# Reading a nanobody interface with ribosomal protein L7Ae

The target is the 50S ribosomal protein L7Ae from Acidaminococcus, or possibly one domain of it. The site combines a strand with exposed backbone, the loop leading into it, and a nearby hydrophobic patch involving both ends of the chain.

Target sequence: MKTDEQLYFALGLAQKAGKTASGDMAVSEALKKGMGCYAVLAEDAAPRTVEKVVALCKETHVPFTKRLTAARLGQALGKAPRAAVVLLDKNFMKMMI

Starting nanobody: QVQLVESGGGLVQAGDSLRLSCAASGRTSRIHLMAWFRQAPGKEREFVAAIILKTGFPYYADSVRGRFTISKDNAKNTVNLRMNSLKSEDTAIYYCAAMEDHDIDNLEKPEYMDYWGQGTQVTVSS

Numbering is sequential along each chain and follows no antibody scheme. In the starting model, the binder's CDR3 runs alongside target Phe64 to Lys66, while CDR2 meets target His61, Pro63, Met1, Met93, Lys94 and Ile97.

All structures and binding changes here are computed predictions, and none has been checked by experiment. Each variant adds binder mutations to the reference, the best design so far, and is compared with it.

## K54H

Problem: Binder Lys54 in CDR2 touches target His61. What does histidine do in its place?

Solution: The modelled interface improves, and this variant becomes the reference. His54 keeps the contact but gives up lysine's hydrogen bond to the target's Thr60 backbone. Binder His102 loses its hydrogen bond to target His61, while binder His32 gains contact with target Pro63. A compact ring may allow a fit that outweighs the lost bonds.

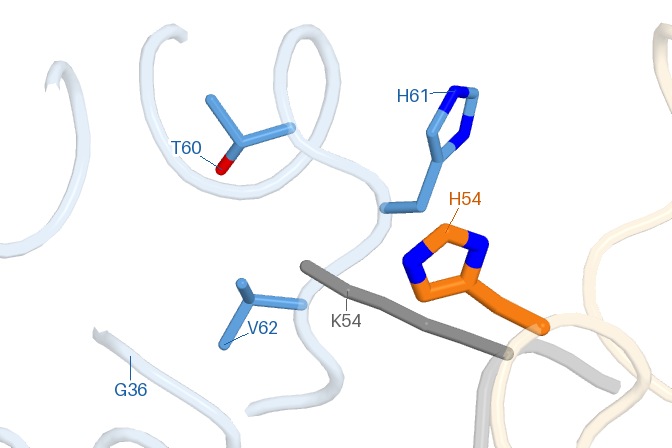
K54H beside target Thr60 and His61, with the old side chain gray, the new one orange and target residues blue. Only one of the repeated predictions is pictured each time, with dashes for its possible hydrogen bonds; the text counts only contacts that most of the models share.

## H54R

Problem: How does a long, positively charged arginine fare at the same position?

Solution: Predicted affinity falls sharply, so His54 stays. Arg54 still touches target His61 and forms hydrogen bonds to the backbone of target Gly34, Gly36 and Thr60. These contacts do not explain the loss, although pinning down a flexible, charged chain may be costly.

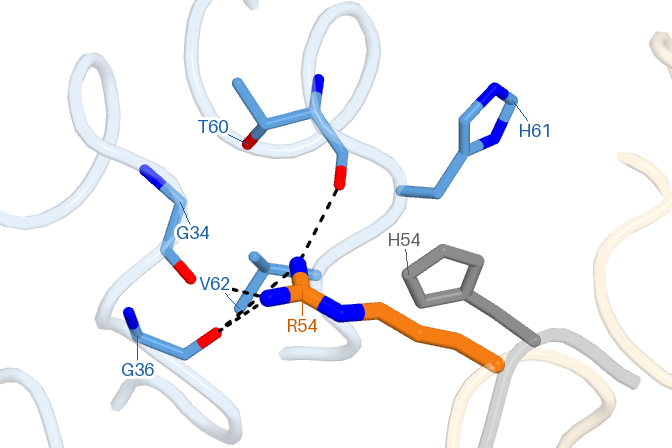
H54R near target Gly34, Gly36, Thr60 and His61.

## H102V/D105T

Problem: What follows when two CDR3 residues along the target strand become small and branched?

Solution: The pair is predicted to be harmless, but brings no clear gain and is not kept. Val102 trades target His61 for Cys57 while retaining Lys58 and the backbone hydrogen bond with Phe64. Thr105 preserves aspartate's hydrogen bonds to target Thr65 and the Lys66 backbone, and binder Leu107 and Glu108 now reach target Met1. The intact bonding along the strand may explain the tolerance.

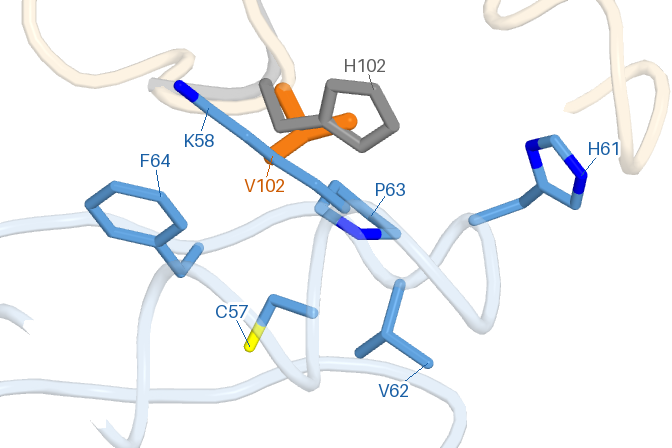
H102V among target Cys57, Lys58, His61 and Phe64.

## T55L/I104R

Problem: What happens with leucine at CDR2 position 55 and arginine at CDR3 position 104?

Solution: There is a large predicted loss, and the binder cannot be placed reliably. In the reference, Thr55 only grazes target Lys90, whereas Ile104 nestles against target Met1, Tyr38 and Ile97. A charge probably suits that hydrophobic patch poorly, though neither mutation is tested alone.

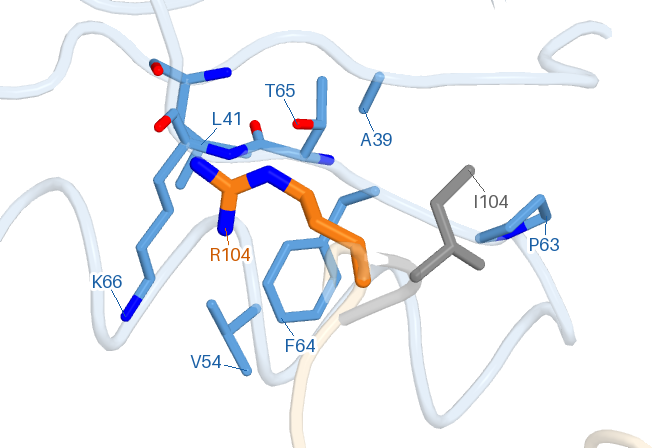
I104R overlaid on the reference pose, near target Pro63, Phe64 and Thr65.

## H102W/D103V

Problem: How does CDR3 respond to a larger ring followed by a hydrophobic residue?

Solution: The modelled interaction gets much weaker. Trp102 keeps histidine's partners and adds target Val62, and Val103 still touches target Phe64. However, binder His32 leaves target Pro63, and binder Asp105 loses its bond to the target's Lys66 backbone. The pair may shift how the loops sit.

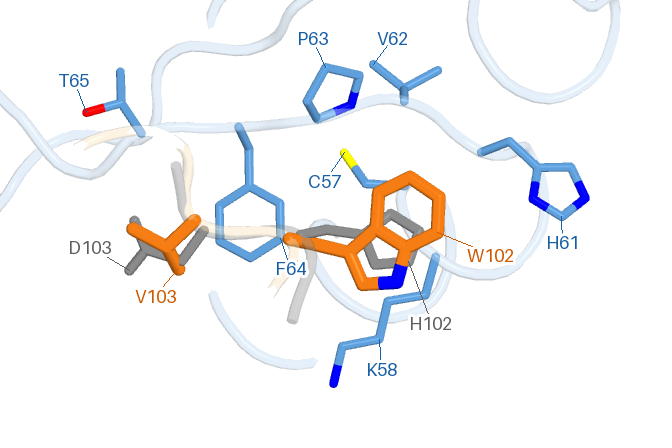
H102W/D103V beside target Lys58, His61, Val62 and Phe64.

## Y59G

Problem: What is the effect of removing the side chain of binder Tyr59 in CDR2?

Solution: This is predicted to be very harmful, and no dependable binding arrangement emerges. Tyrosine lies against target Met1 and Ile97 and hydrogen-bonds to the Met1 backbone. Glycine offers no substitute and may also loosen the binder's own backbone.

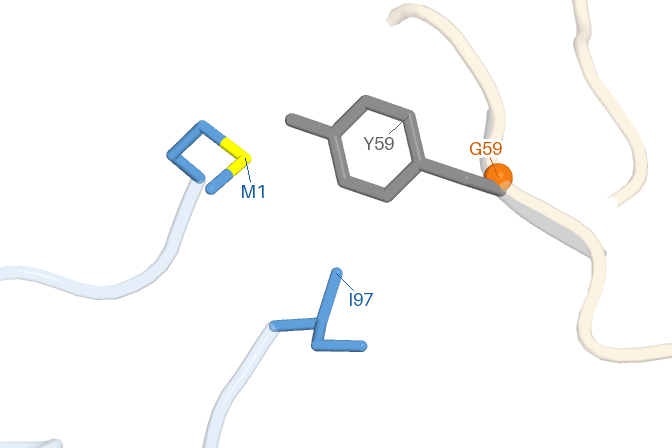
Y59G overlaid on the reference pose, with target Met1 and Ile97.

## H32R

Problem: Binder His32 in CDR1 rests on target Pro63. What if it becomes arginine?

Solution: The modelled interface deteriorates severely, leaving the binder's position uncertain. Proline presents a small nonpolar surface, which plausibly suits a flat ring better than a long, charged chain.

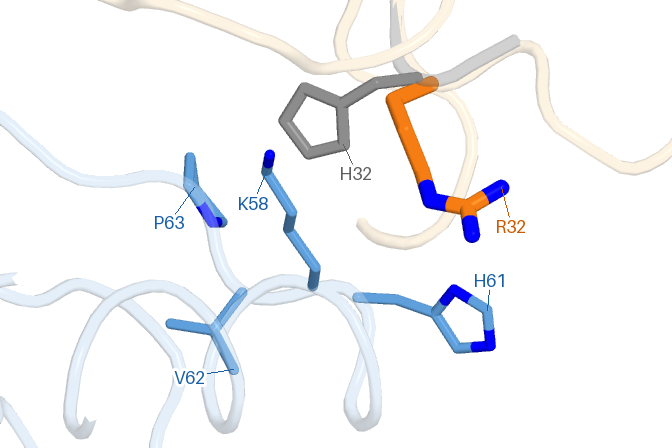
H32R overlaid on the reference pose, near target Lys58, His61 and Pro63.

## Y59D/D103Y

Problem: What comes of exchanging a CDR2 tyrosine and a CDR3 aspartate?

Solution: Predicted affinity falls steeply, and the model is too uncertain to show new contacts. In the reference, Tyr59 covers target Met1 and Ile97, and Asp103 touches target Phe64. Either a charge beside the hydrophobic patch or extra bulk beside the strand could be responsible.

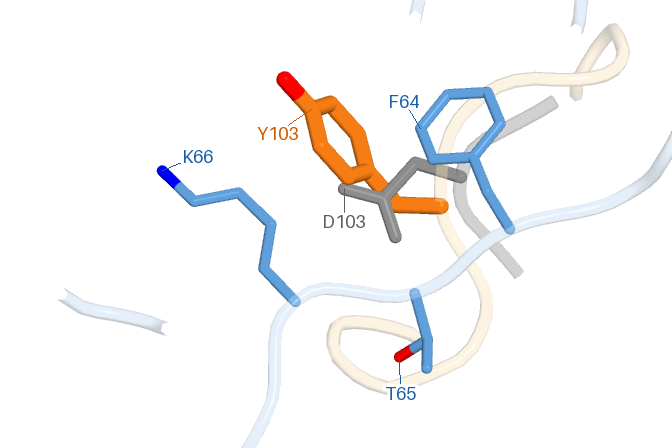
D103Y with target Phe64, Thr65 and Lys66.

## H32N/T55I

Problem: How does a smaller polar residue in CDR1 combine with a more hydrophobic one in CDR2?

Solution: The modelled interaction gets weaker. Ile55 gains contact with target Met93, but Asn32 has no steady partner where histidine met target Pro63. Losing that ring contact may cost more than isoleucine returns.

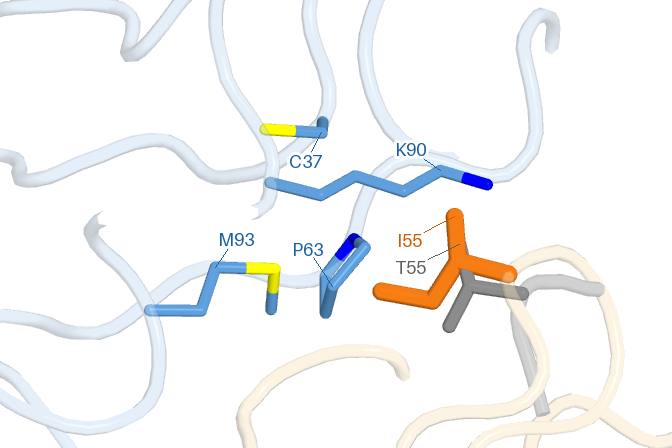
T55I near target Pro63, Lys90 and Met93.

## I104M/D105E

Problem: What happens when two neighbouring CDR3 side chains grow longer but keep their character?

Solution: The result is a predicted loss. Met104 keeps target Ile97 and the Phe64 backbone bond, but exchanges target Met1 and Tyr38 for Pro63. Glu105 still bonds to target Thr65 and gains a salt bridge with Arg67, while losing the Lys66 backbone bond. The new charge pair apparently cannot offset the other changes.

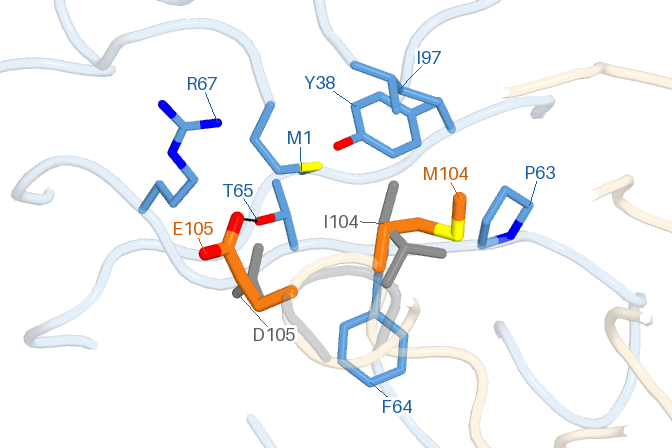
I104M/D105E with target Tyr38, Pro63, Thr65, Arg67 and Ile97.

## I52V/D105L

Problem: What if CDR2 position 52 shrinks while CDR3 position 105 turns hydrophobic?

Solution: The modelled interface deteriorates greatly, with no trustworthy placement of the binder. Valine shortens a side chain that touches target Pro63, and leucine's side chain cannot reproduce aspartate's hydrogen bonds to target Thr65 and Lys66. Either could matter.

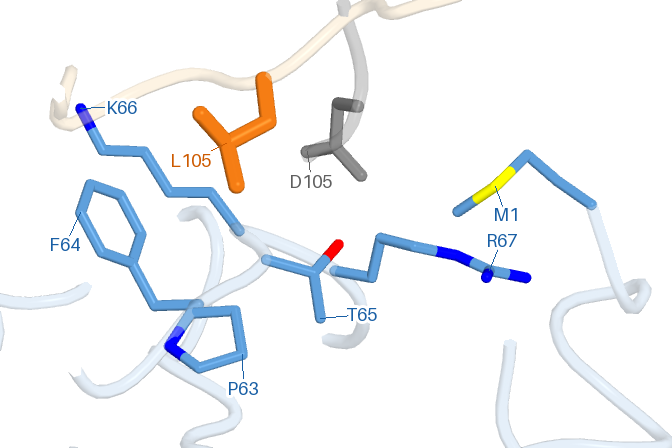
D105L overlaid on the reference pose, beside target Thr65, Lys66 and Arg67.

## F57Y/Y59F

Problem: One CDR2 ring gains a hydroxyl and another loses one. What is the net effect?

Solution: It is a large predicted loss. Tyr57 keeps phenylalanine's contacts with target Met93, Lys94 and Ile97. Phe59 retains target Ile97 but neither touches nor hydrogen-bonds to Met1. The contacts point toward position 59, although this pair cannot establish that.

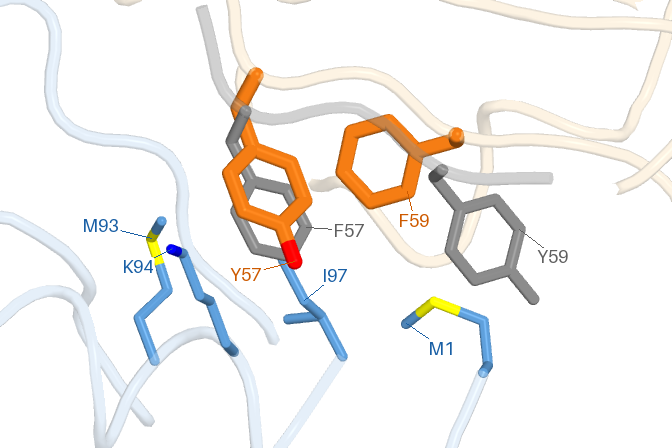
F57Y/Y59F with target Met1, Met93, Lys94 and Ile97.

## D103K/D105L

Problem: How does the binder fare when two CDR3 aspartates become lysine and leucine?

Solution: Predicted affinity falls a long way, and no reliable complex emerges. Asp103 touches target Phe64 in the reference, and Asp105 bonds to target Thr65 and Lys66. Removing those bonds and making the loop more positive near target Lys66 and Arg67 are both plausible causes.

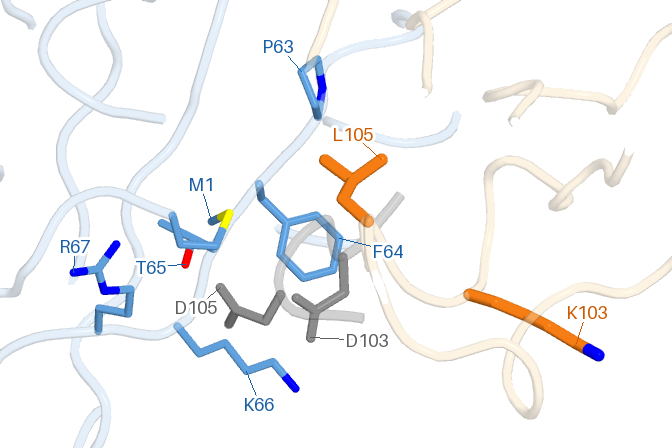
D103K/D105L overlaid on the reference pose, along target Phe64 to Arg67.

## T55R/F57T

Problem: What do arginine at position 55 and threonine at position 57 do to CDR2?

Solution: Together they are predicted to be very harmful, and the binding geometry is unresolved. Threonine probably cannot cover target Met93, Lys94 and Ile97 as Phe57 does. Arginine also brings positive charge to a position that skims target Lys90.

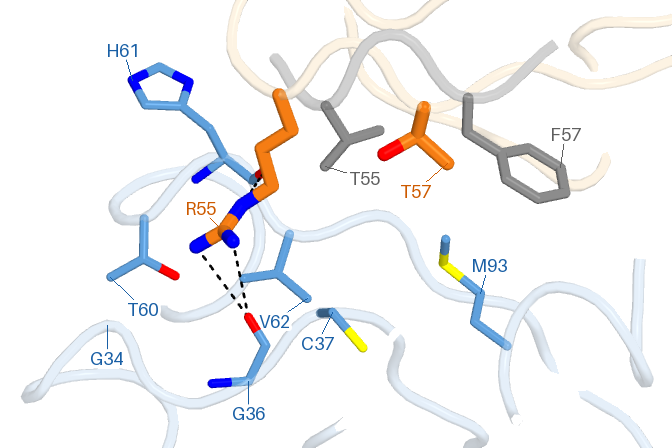
T55R/F57T near target Gly36, Thr60, His61 and Met93.

## Y59N/D105S

Problem: What happens with smaller polar residues at binder positions 59 and 105?

Solution: Predicted affinity is about unchanged, and the reference stays. Asn59 keeps target Ile97 but loses Met1, while Ser105 retains only the hydrogen bond to target Thr65. New contacts from binder Phe57 to target Lys90 and binder Ile104 to target Pro63 may compensate, even though binder Arg65 approaches the like charge of target Lys2.

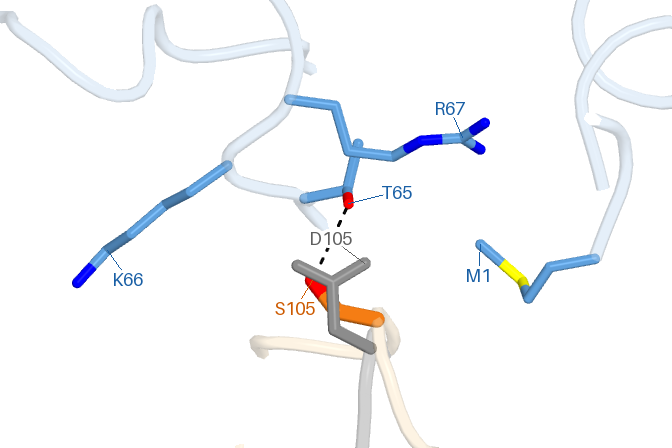
D105S beside target Thr65, Lys66 and Arg67.

## Y59F

Problem: What if the only change is removal of the hydroxyl from binder Tyr59?

Solution: The modelled interaction gets much weaker, so this mutation could by itself account for the F57Y/Y59F result. Phe59 keeps target Ile97 but loses both the contact and the hydrogen bond with Met1. Since Y59N/D105S tolerates losing Met1, that bond is not always essential. The position may instead favor a neutral side chain with a polar tip.

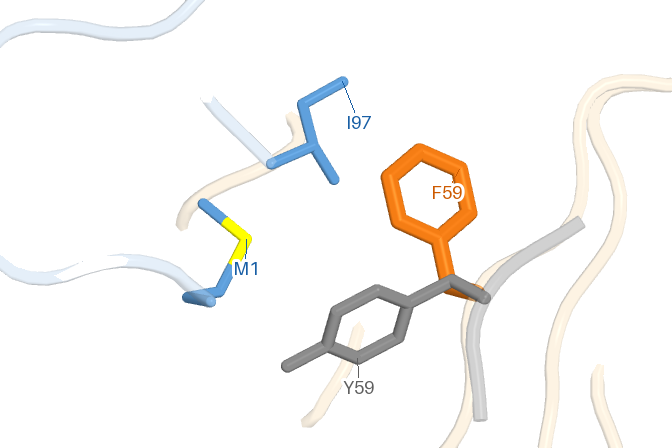
Y59F with target Met1 and Ile97.

## G56E/L107M

Problem: Binder Gly56 in CDR2 and Leu107 in CDR3 make no lasting target contact. What does mutating both do?

Solution: Predicted affinity rises, and both mutations join K54H in the reference. Met107 reaches target Met1, while Glu56 still has no steady partner. Flexible methionine may extend the hydrophobic contact, and glutamate may complement the lysine-rich site from a distance, but their contributions cannot be separated.

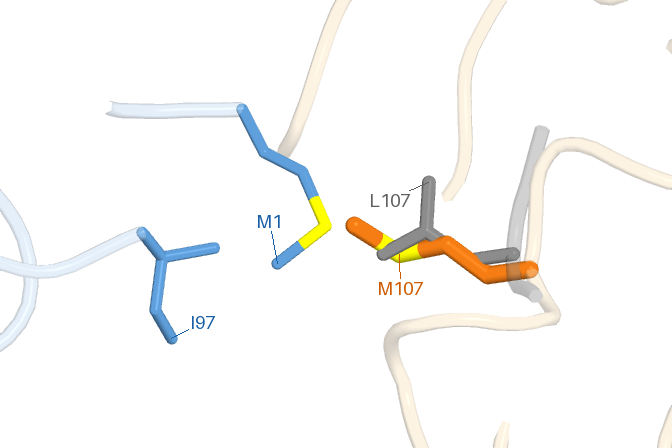
L107M near target Met1 and Ile97.

## T55Q/I104V

Problem: What results from a longer polar residue in CDR2 and a shorter hydrophobic one in CDR3?

Solution: The pair gives a predicted gain and is carried forward. Where threonine only brushes target Met93, Gln55 lies against Met93 and Pro63 and hydrogen-bonds to the target's His61 backbone. Val104 keeps target Tyr38 and the Phe64 backbone bond but releases Met1 and Ile97. Binder Asp105 also loses its packing against target Thr65 and its bond to Lys66. Glutamine's contacts may outweigh these losses, though neither mutation is isolated.

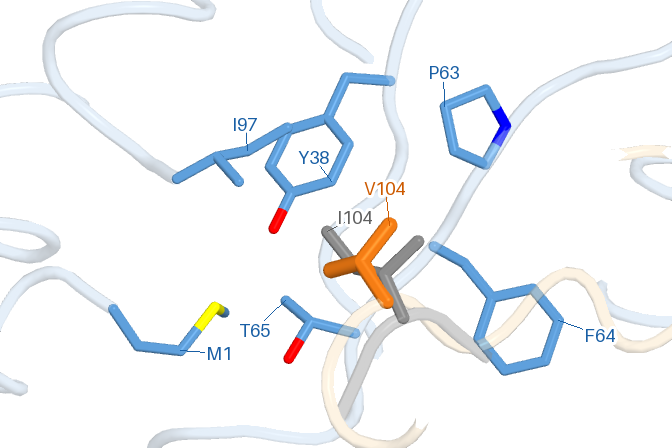
I104V among target Met1, Tyr38, Phe64 and Ile97.

## K54H/T55Q/G56E/I104V/L107M

This combination is the best design overall, with a confidently modelled interface and a large predicted gain over the start.

Final sequence: QVQLVESGGGLVQAGDSLRLSCAASGRTSRIHLMAWFRQAPGKEREFVAAIILHQEFPYYADSVRGRFTISKDNAKNTVNLRMNSLKSEDTAIYYCAAMEDHDVDNMEKPEYMDYWGQGTQVTVSS

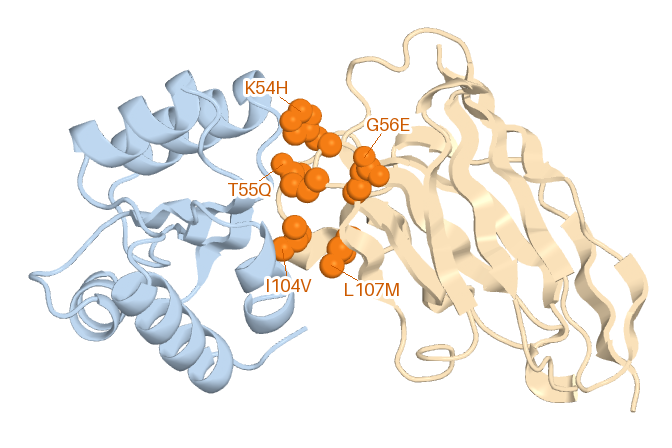
The whole final complex, with the target pale blue, the binder pale orange and side chains that differ from the start as orange spheres.

## What this target wants from a binder

The predictions favor a CDR3 whose positions 102 and 104 pair backbone to backbone with target Phe64. Histidine or valine fits at 102, and a branched hydrophobic residue at 104 maintains contact with target Tyr38. Position 105 appears to suit a short hydrogen-bonding partner for target Thr65, such as aspartate, threonine or serine.

In CDR1 and CDR2, the models favor His32 and Ile52 around target Pro63, His54 beside target His61, Phe57 over target Met93, Lys94 and Ile97, and Tyr59 toward target Met1. Binder Gln55 with Val104, and Glu56 with Met107, are supported only as pairs.

The clearest things to avoid in the binder are arginine at 32 or 54 and glycine or phenylalanine at 59. Paired mutations also caution against charge at 104, leucine at 105, tryptophan at 102 and replacing Asp103. Extra hydrogen bonds or a salt bridge do not guarantee a predicted gain, so judge each new contact alongside what it displaces.